The target is glutamyl-tRNA amidotransferase from Pseudomonadota.

Target sequence: MSSLKLRLKEDQKAAMRAKAKSLLAVIRQINAAIKQIEIDQRIELDDVGVVTVLNKMVKQRRDSITQYEAAERQELADQEKLELDVIATYLPQPLSPAEIEAVIEEVVTKTGANSMQDMGKVMGQIKAKVEGRADMGDVSKLIKARLSN

Starting binder sequence: SERRLLRRLLAALVELFARLRQLARRMQADGDPDPGDEEALRAVQRAVQQVIRAVMKLIERQQ

Backbone model:
């Protein structure tokens, strides 16, 4: 059984006992998203699959925050930020920009990559090293900057 | 102006999205949503969010 699914189940029970309605709502949204994928695909998610769901939920909330701020609705953006904080407690600690750059430099040095022609090779190795701890769009931008130097 | 009209549309869409988000939270806080209703609501939220994204791109192009 996924350790994240077990933790989410126990945290849901704890939130119910504590009558923490806002926290409970977020945990239940996570569990509903997991269950929907498991039903649709007829699978049982492991921790990697759960992290994938969590990262999609994070992206959705970041988009919501951007949209609310563009509409000058900071109070709504702040509410989404609180939900992000809850989701983040279930994710591996994300790599800092410095840590991501260090991984990029390690891979670039190891492979001898020096141009955009090497992008696919570099990206594949970096993805394996940062799995679940970095936004691959952000990583791609950093790789492009390094290789375009 | 088209930019002013687009901004008013954005404000209305954001209000709709906020109400959908609040409904989703209430359904989960009450603890017994129909799974079909949950999926339909998530689909509506995704669709509205895509429309908002497109409207923001239109506003950006008016600059």

Every structure and outcome here is a computed prediction, and none has been measured.

Q: The first design is Phe17Leu + Glu39Arg. Phe17, in the binder's first helix, rests against target Tyr68, and Glu39, in its second, lies against target Gln36. Is this a predicted gain or a loss for binding?

A: Seemingly a gain, and this design becomes the baseline. Leu17 and Arg39 keep those contacts, Arg39 adds a salt bridge to target Asp40, and binder Leu10 settles against target Ala70 and Ala71. A positive charge plausibly suits Asp40 better than a negative one, though neither mutation is tested alone.

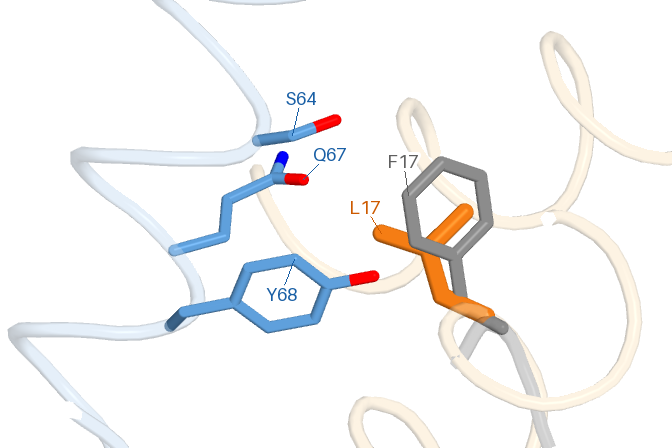
Phe17Leu beside target Ser64, Gln67 and Tyr68, with the old side chain gray, the new one orange and target residues blue. In every panel, a dashed line is a polar contact in that particular model; only those that persist from model to model count as bonds in the text.

Q: Binder Leu10 lies against target Ala70 and Ala71, while Gln45, in the second helix, only grazes target Gln60. Is Leu10Pro + Gln45Phe expected to bind worse than the baseline?

A: Yes, much worse. Phe45 leans on Gln60, but Pro10 makes no lasting contact, and binder Gln49 trades a hydrogen bond to target Gln67 for one to the backbone of Gln60. Proline disrupts helices and is the natural suspect, although Phe45 may share the blame.

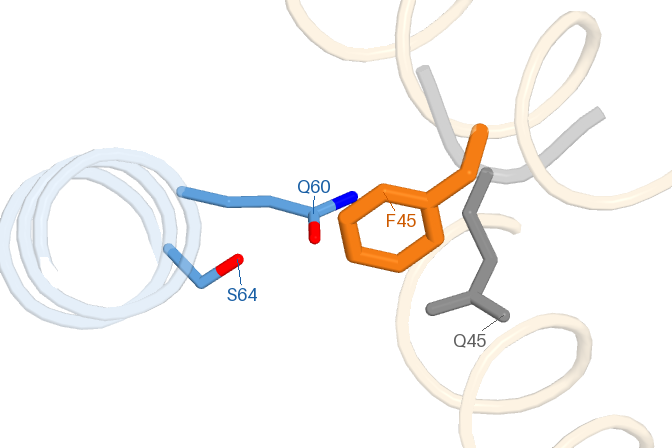
Gln45Phe with target Gln60 and Ser64.

Q: Arg53, in the binder's second helix, forms a salt bridge with target Asp63. Does Arg53Glu weaken the modelled interaction?

A: Yes, the prediction is far weaker. Glu53 merely brushes target Gln67, and binder Gln49 again gives up a hydrogen bond to that residue. The likely cause is charge reversal, which replaces attraction to Asp63 with repulsion.

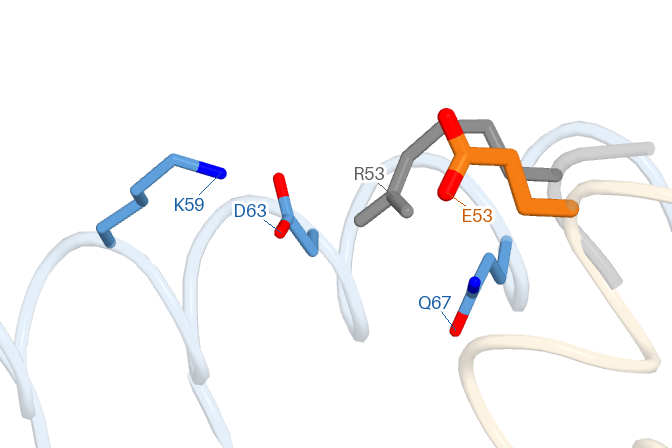
Arg53Glu with target Lys59, Asp63 and Gln67.

Q: Binder Leu10 covers target Ala70 and Ala71, and Val14, a turn along the helix, meets target Tyr68 and Ala71. Would you call Leu10Ile + Val14Ile a gain or a loss?

A: A predicted loss. Ile14 keeps valine's contacts and also reaches target Gln67, but Ile10 has no stable hold on the target. Isoleucine branches closer to the backbone than leucine and may fit the alanines poorly. The extra bulk at position 14 could also contribute.

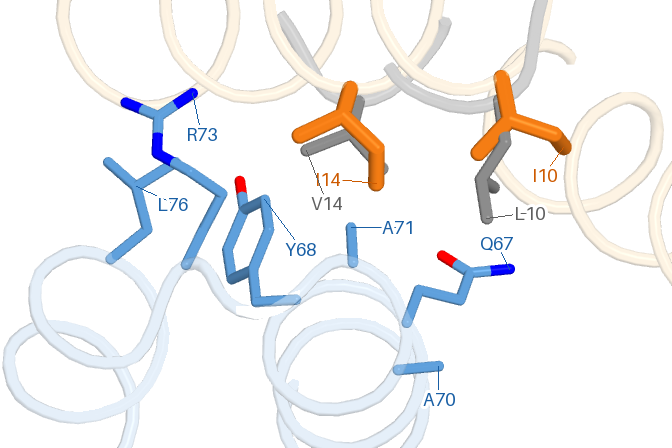
Leu10Ile + Val14Ile with target Gln67, Tyr68, Ala70 and Ala71.

Q: In the binder's first helix, Glu15 pairs with target Arg73, while Arg25 touches target Gln79 and forms salt bridges with Glu80 and Glu83. Is Glu15Arg + Arg25Asp predicted to bind worse?

A: Yes, far worse. The model cannot place this binder reliably, so its new contacts are unknown. Each mutation would set like charges face to face, a plausible explanation, but their effects cannot be separated.

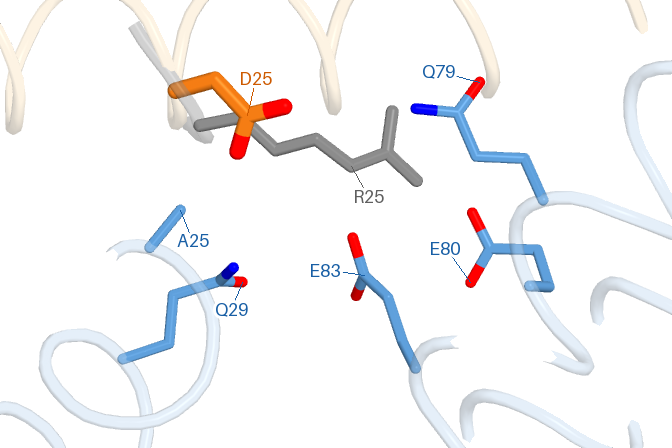
Arg25Asp, overlaid on the earlier design's pose, with target Gln79, Glu80 and Glu83.

Q: Arg42, in the binder's second helix, hydrogen-bonds to target Gln36. Does Arg42His weaken the interaction?

A: No, the computed interaction is essentially unaffected, and the baseline stays. His42 hydrogen-bonds to target Gln60 instead. Either the new bond makes up for the old one, or neither matters much.

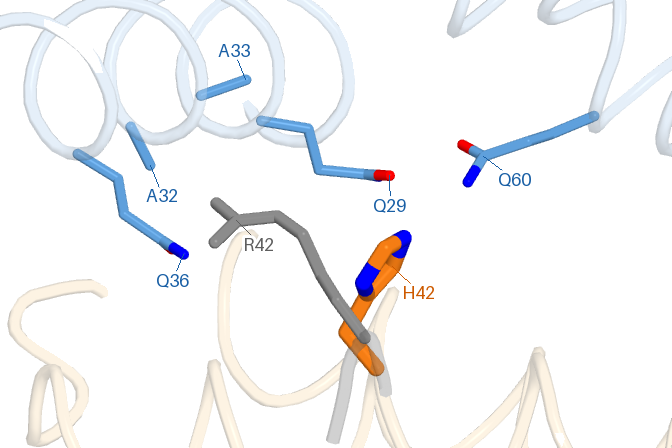
Arg42His with target Gln36 and Gln60.

Q: Ala24, in the binder's first helix, has no regular contact with the target. Is Ala24Glu a gain or a loss for predicted binding?

A: Seemingly neither, so it is not kept. The longer glutamate reaches target Gln29 but forms no salt bridge. Simply touching a polar side chain at the edge of the interface probably adds little.

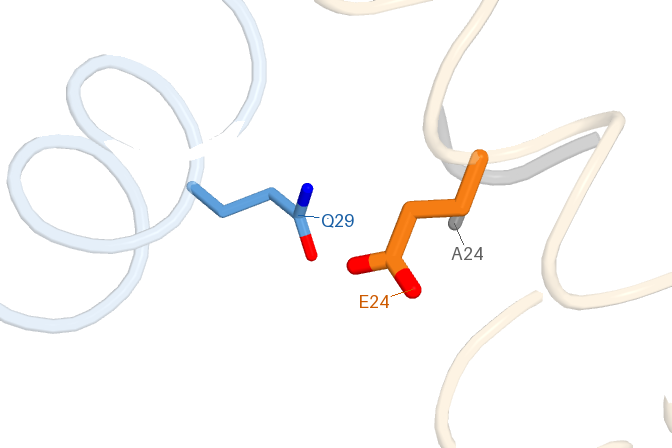
Ala24Glu with target Gln29.

Q: Arg7, early in the binder's first helix, just skims target Ala70, and binder Arg42 hydrogen-bonds to target Gln36. Will Arg7Ile + Arg42Lys bind worse in the model?

A: No, about equally, and the baseline is unchanged. Ile7 stays clear of the target, while Lys42, also long and positive, preserves the hydrogen bond. Elsewhere, binder Asp32 gains a salt bridge to target Lys35, and binder Leu10 slips off Ala70. Neither arginine appears essential, though opposing effects could cancel.

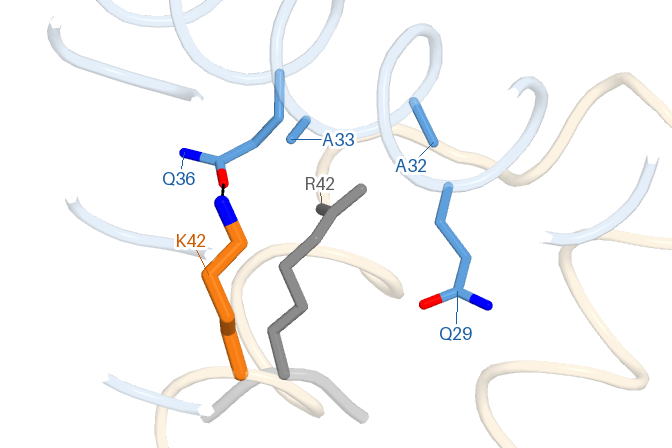
Arg42Lys with target Gln29, Ala32, Ala33 and Gln36.

Q: Binder Arg25 bridges to target Glu80 and Glu83, and Ile52, in the second helix, sits against target Gln67. Does Arg25Glu + Ile52Phe weaken the interaction?

A: Yes, predicted binding falls sharply, and no trustworthy arrangement of the complex emerges. Like aspartate earlier, glutamate at position 25 would face an acidic patch and probably be repelled. Both substitutions come with another mutation, however, and here the bulky Phe52 might also crowd Gln67.

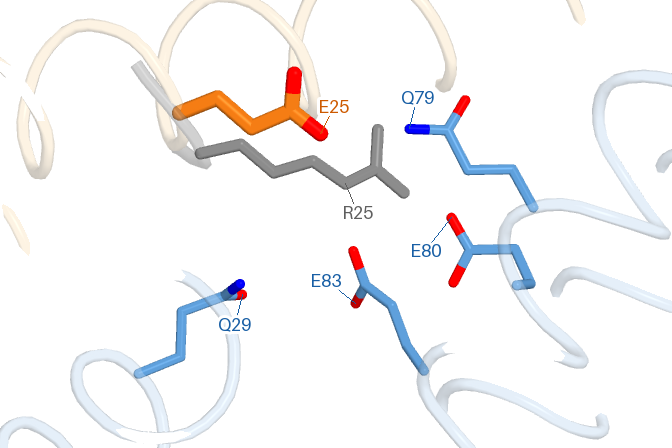
Arg25Glu, overlaid on the earlier design's pose, with target Gln79, Glu80 and Glu83.

Q: Ala18, in the binder's first helix, nestles against target Tyr68 and Leu76. In your view, is Ala18Leu a gain or a loss?

A: The prediction is a wash, and alanine stays. Leu18 touches Leu76 but not Tyr68. Binder Gln28 and Arg42 pick up target Ala32 and Ala33, respectively, while binder Arg25 leaves target Gln79. The larger side chain seems to be accommodated by a shift that only trades contacts.

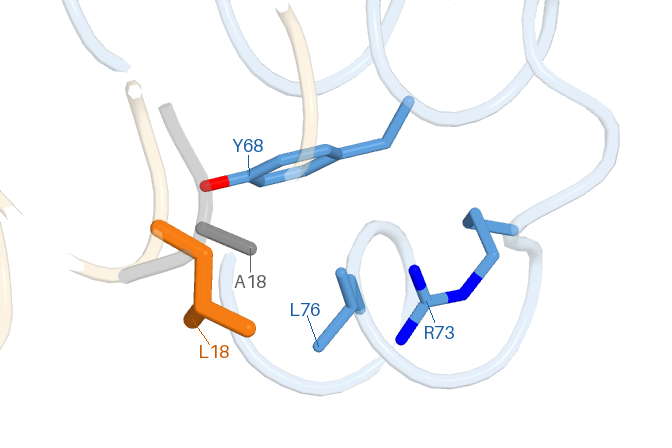
Ala18Leu with target Tyr68, Arg73 and Leu76.

Q: Gln49, in the binder's second helix, hydrogen-bonds to target Ser64 and Gln67 and also lies against the latter. Is Gln49Val expected to bind worse?

A: Yes, by a wide margin, and the binder's position becomes uncertain. Valine is shorter, and its side chain cannot form hydrogen bonds. Since this is the only mutation, it strongly suggests that glutamine's reach and amide group help anchor the helix.

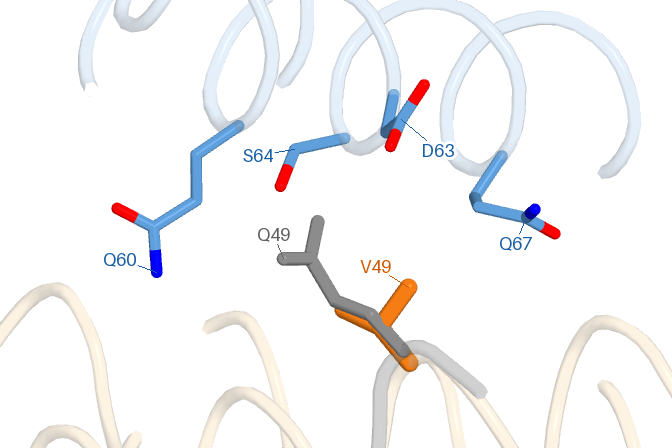
Gln49Val with target Gln60, Ser64 and Gln67.

Q: Arg21, in the binder's first helix, forms salt bridges with target Glu80 and Glu83 and hydrogen-bonds to Gln29, while sitting near the target's positive Arg61. Binder Gln49 bonds to target Ser64 and Gln67. Does Arg21Tyr + Gln49Arg weaken the modelled interaction?

A: Yes, greatly, leaving no dependable picture of the contacts. Tyrosine would ease the repulsion from Arg61 but forfeit the salt bridges. Arginine at position 49 is polar, yet longer than glutamine and unable to accept hydrogen bonds through its side chain. Either mutation could account for the loss.

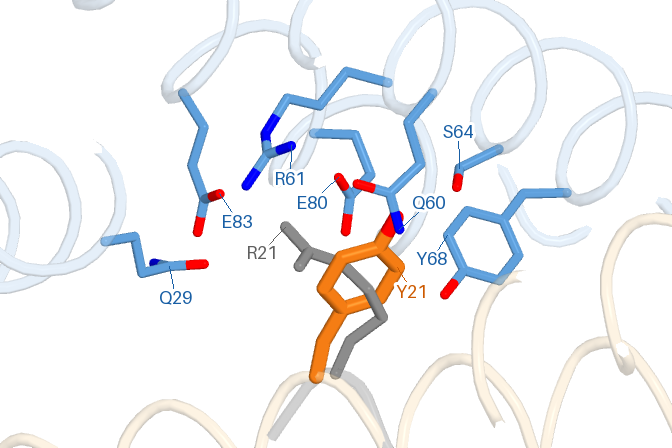
Arg21Tyr, overlaid on the earlier design's pose, with target Gln29, Arg61, Glu80 and Glu83.

Q: Binder Leu10 contacts target Ala70 and Ala71, and binder Arg42 bonds to target Gln36. Is Leu10Val + Arg42Phe a gain or a loss for binding?

A: A loss, by prediction. Val10 only grazes Ala71, Phe42 turns to target Gln60, and binder Gln49 loses a hydrogen bond to target Gln67. Position 42 tolerates histidine and lysine, so valine's short reach is the likelier cause, though phenylalanine's effect is not isolated.

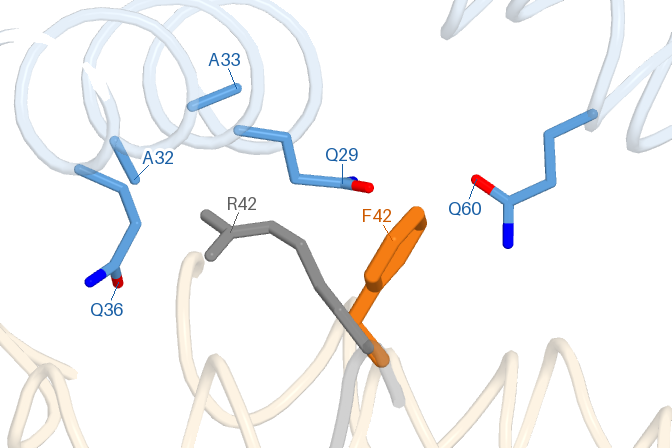
Arg42Phe with target Gln36 and Gln60.

Q: Gln45, in the binder's second helix, makes only glancing contact with target Gln60. Is Gln45Leu predicted to bind worse?

A: No, better, and it joins Phe17Leu + Glu39Arg in the new baseline. Leu45 itself has no persistent target contact. Elsewhere, binder Leu17 reaches target Ser64, binder Gln28 meets target Ala32, and binder Asp32 pairs with target Lys35, while binder Arg42 lets go of target Gln36. The contacts do not clearly explain the gain; leucine may steady the helix or alter how it sits.

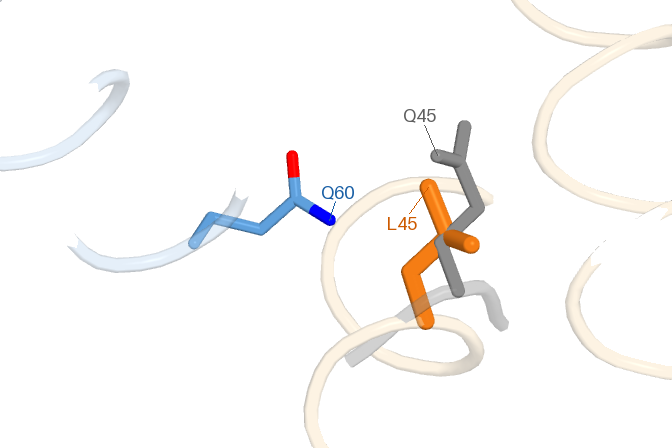
Gln45Leu with target Gln60.

Q: In this baseline, binder Leu10 still rests on target Ala70 and Ala71. Does Leu10Phe weaken the interaction?

A: Yes, the computed interaction is much weaker, with no reliable placement of the binder. The rigid ring is probably too bulky here. Taken with the proline, isoleucine and valine designs, this suggests that leucine's particular shape matters more than hydrophobicity alone.

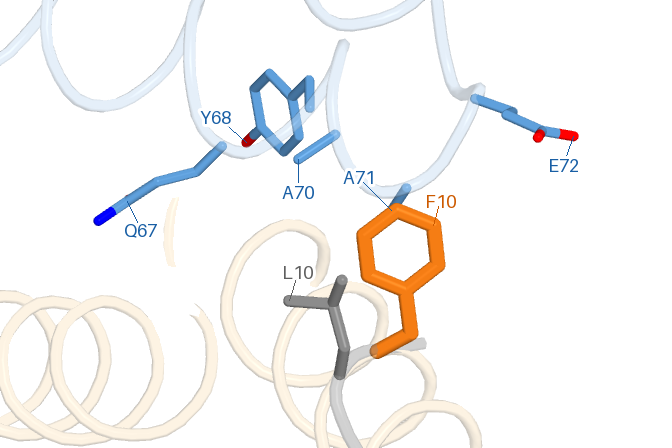
Leu10Phe, overlaid on the earlier design's pose, with target Ala70 and Ala71.

Q: Binder Ala18 still sits against target Tyr68 and Leu76. Would you expect a gain or a loss from Ala18Ile?

A: Seemingly a loss in predicted binding. Ile18 keeps those contacts, but binder Leu10, Leu17 and Arg25 part from target Ala71, Ser64 and Gln79, respectively. Leucine is tolerated here in the previous baseline, so size alone is an unlikely cause. Isoleucine's branch near the backbone may nudge the helix away.

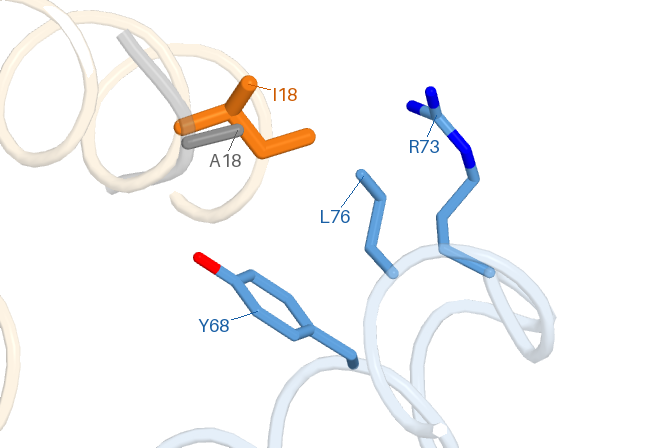
Ala18Ile with target Tyr68, Arg73 and Leu76.

The best design overall is Phe17Leu + Glu39Arg + Gln45Leu. It is predicted to bind far better than the starting binder, and its interface is modelled with confidence.

Final binder sequence: SERRLLRRLLAALVELLARLRQLARRMQADGDPDPGDERALRAVLRAVQQVIRAVMKLIERQQ

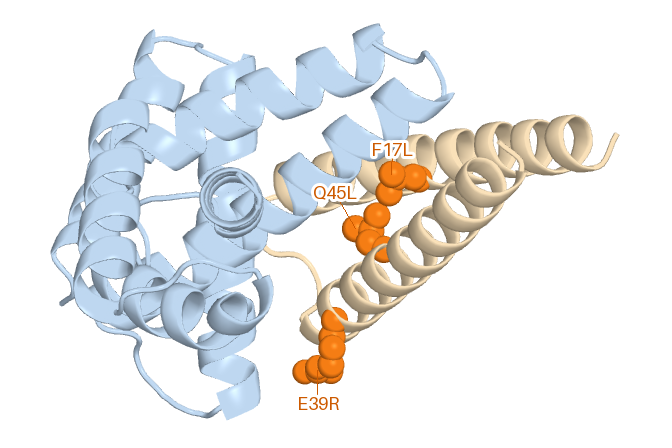
The whole final complex, with the target pale blue, the binder pale orange and the side chains that differ from the start as orange spheres.

Against this target, the predictions favor a first helix that lays compact nonpolar side chains, Leu10, Val14, Leu17 and Ala18, over target Tyr68, Ala70, Ala71 and Leu76. They also favor complementary charges: binder Arg21 and Arg25 for target Glu80 and Glu83, binder Arg53 for target Asp63, binder Glu15 for target Arg73, and binder Arg39 for target Asp40. Of these charged positions, only 53 is tested alone.

On the second helix, the predictions favor glutamine at position 49 to hydrogen-bond with target Gln60, Ser64 and Gln67, supported by binder Ile52 and Met56 against Gln67. Leucine at position 45 appears to help indirectly, while binder positions 7, 24 and 42 seem to allow some freedom. The changes to avoid are those that bring like charges together at the salt bridges, replace Gln49 or Leu10, or put isoleucine at position 18.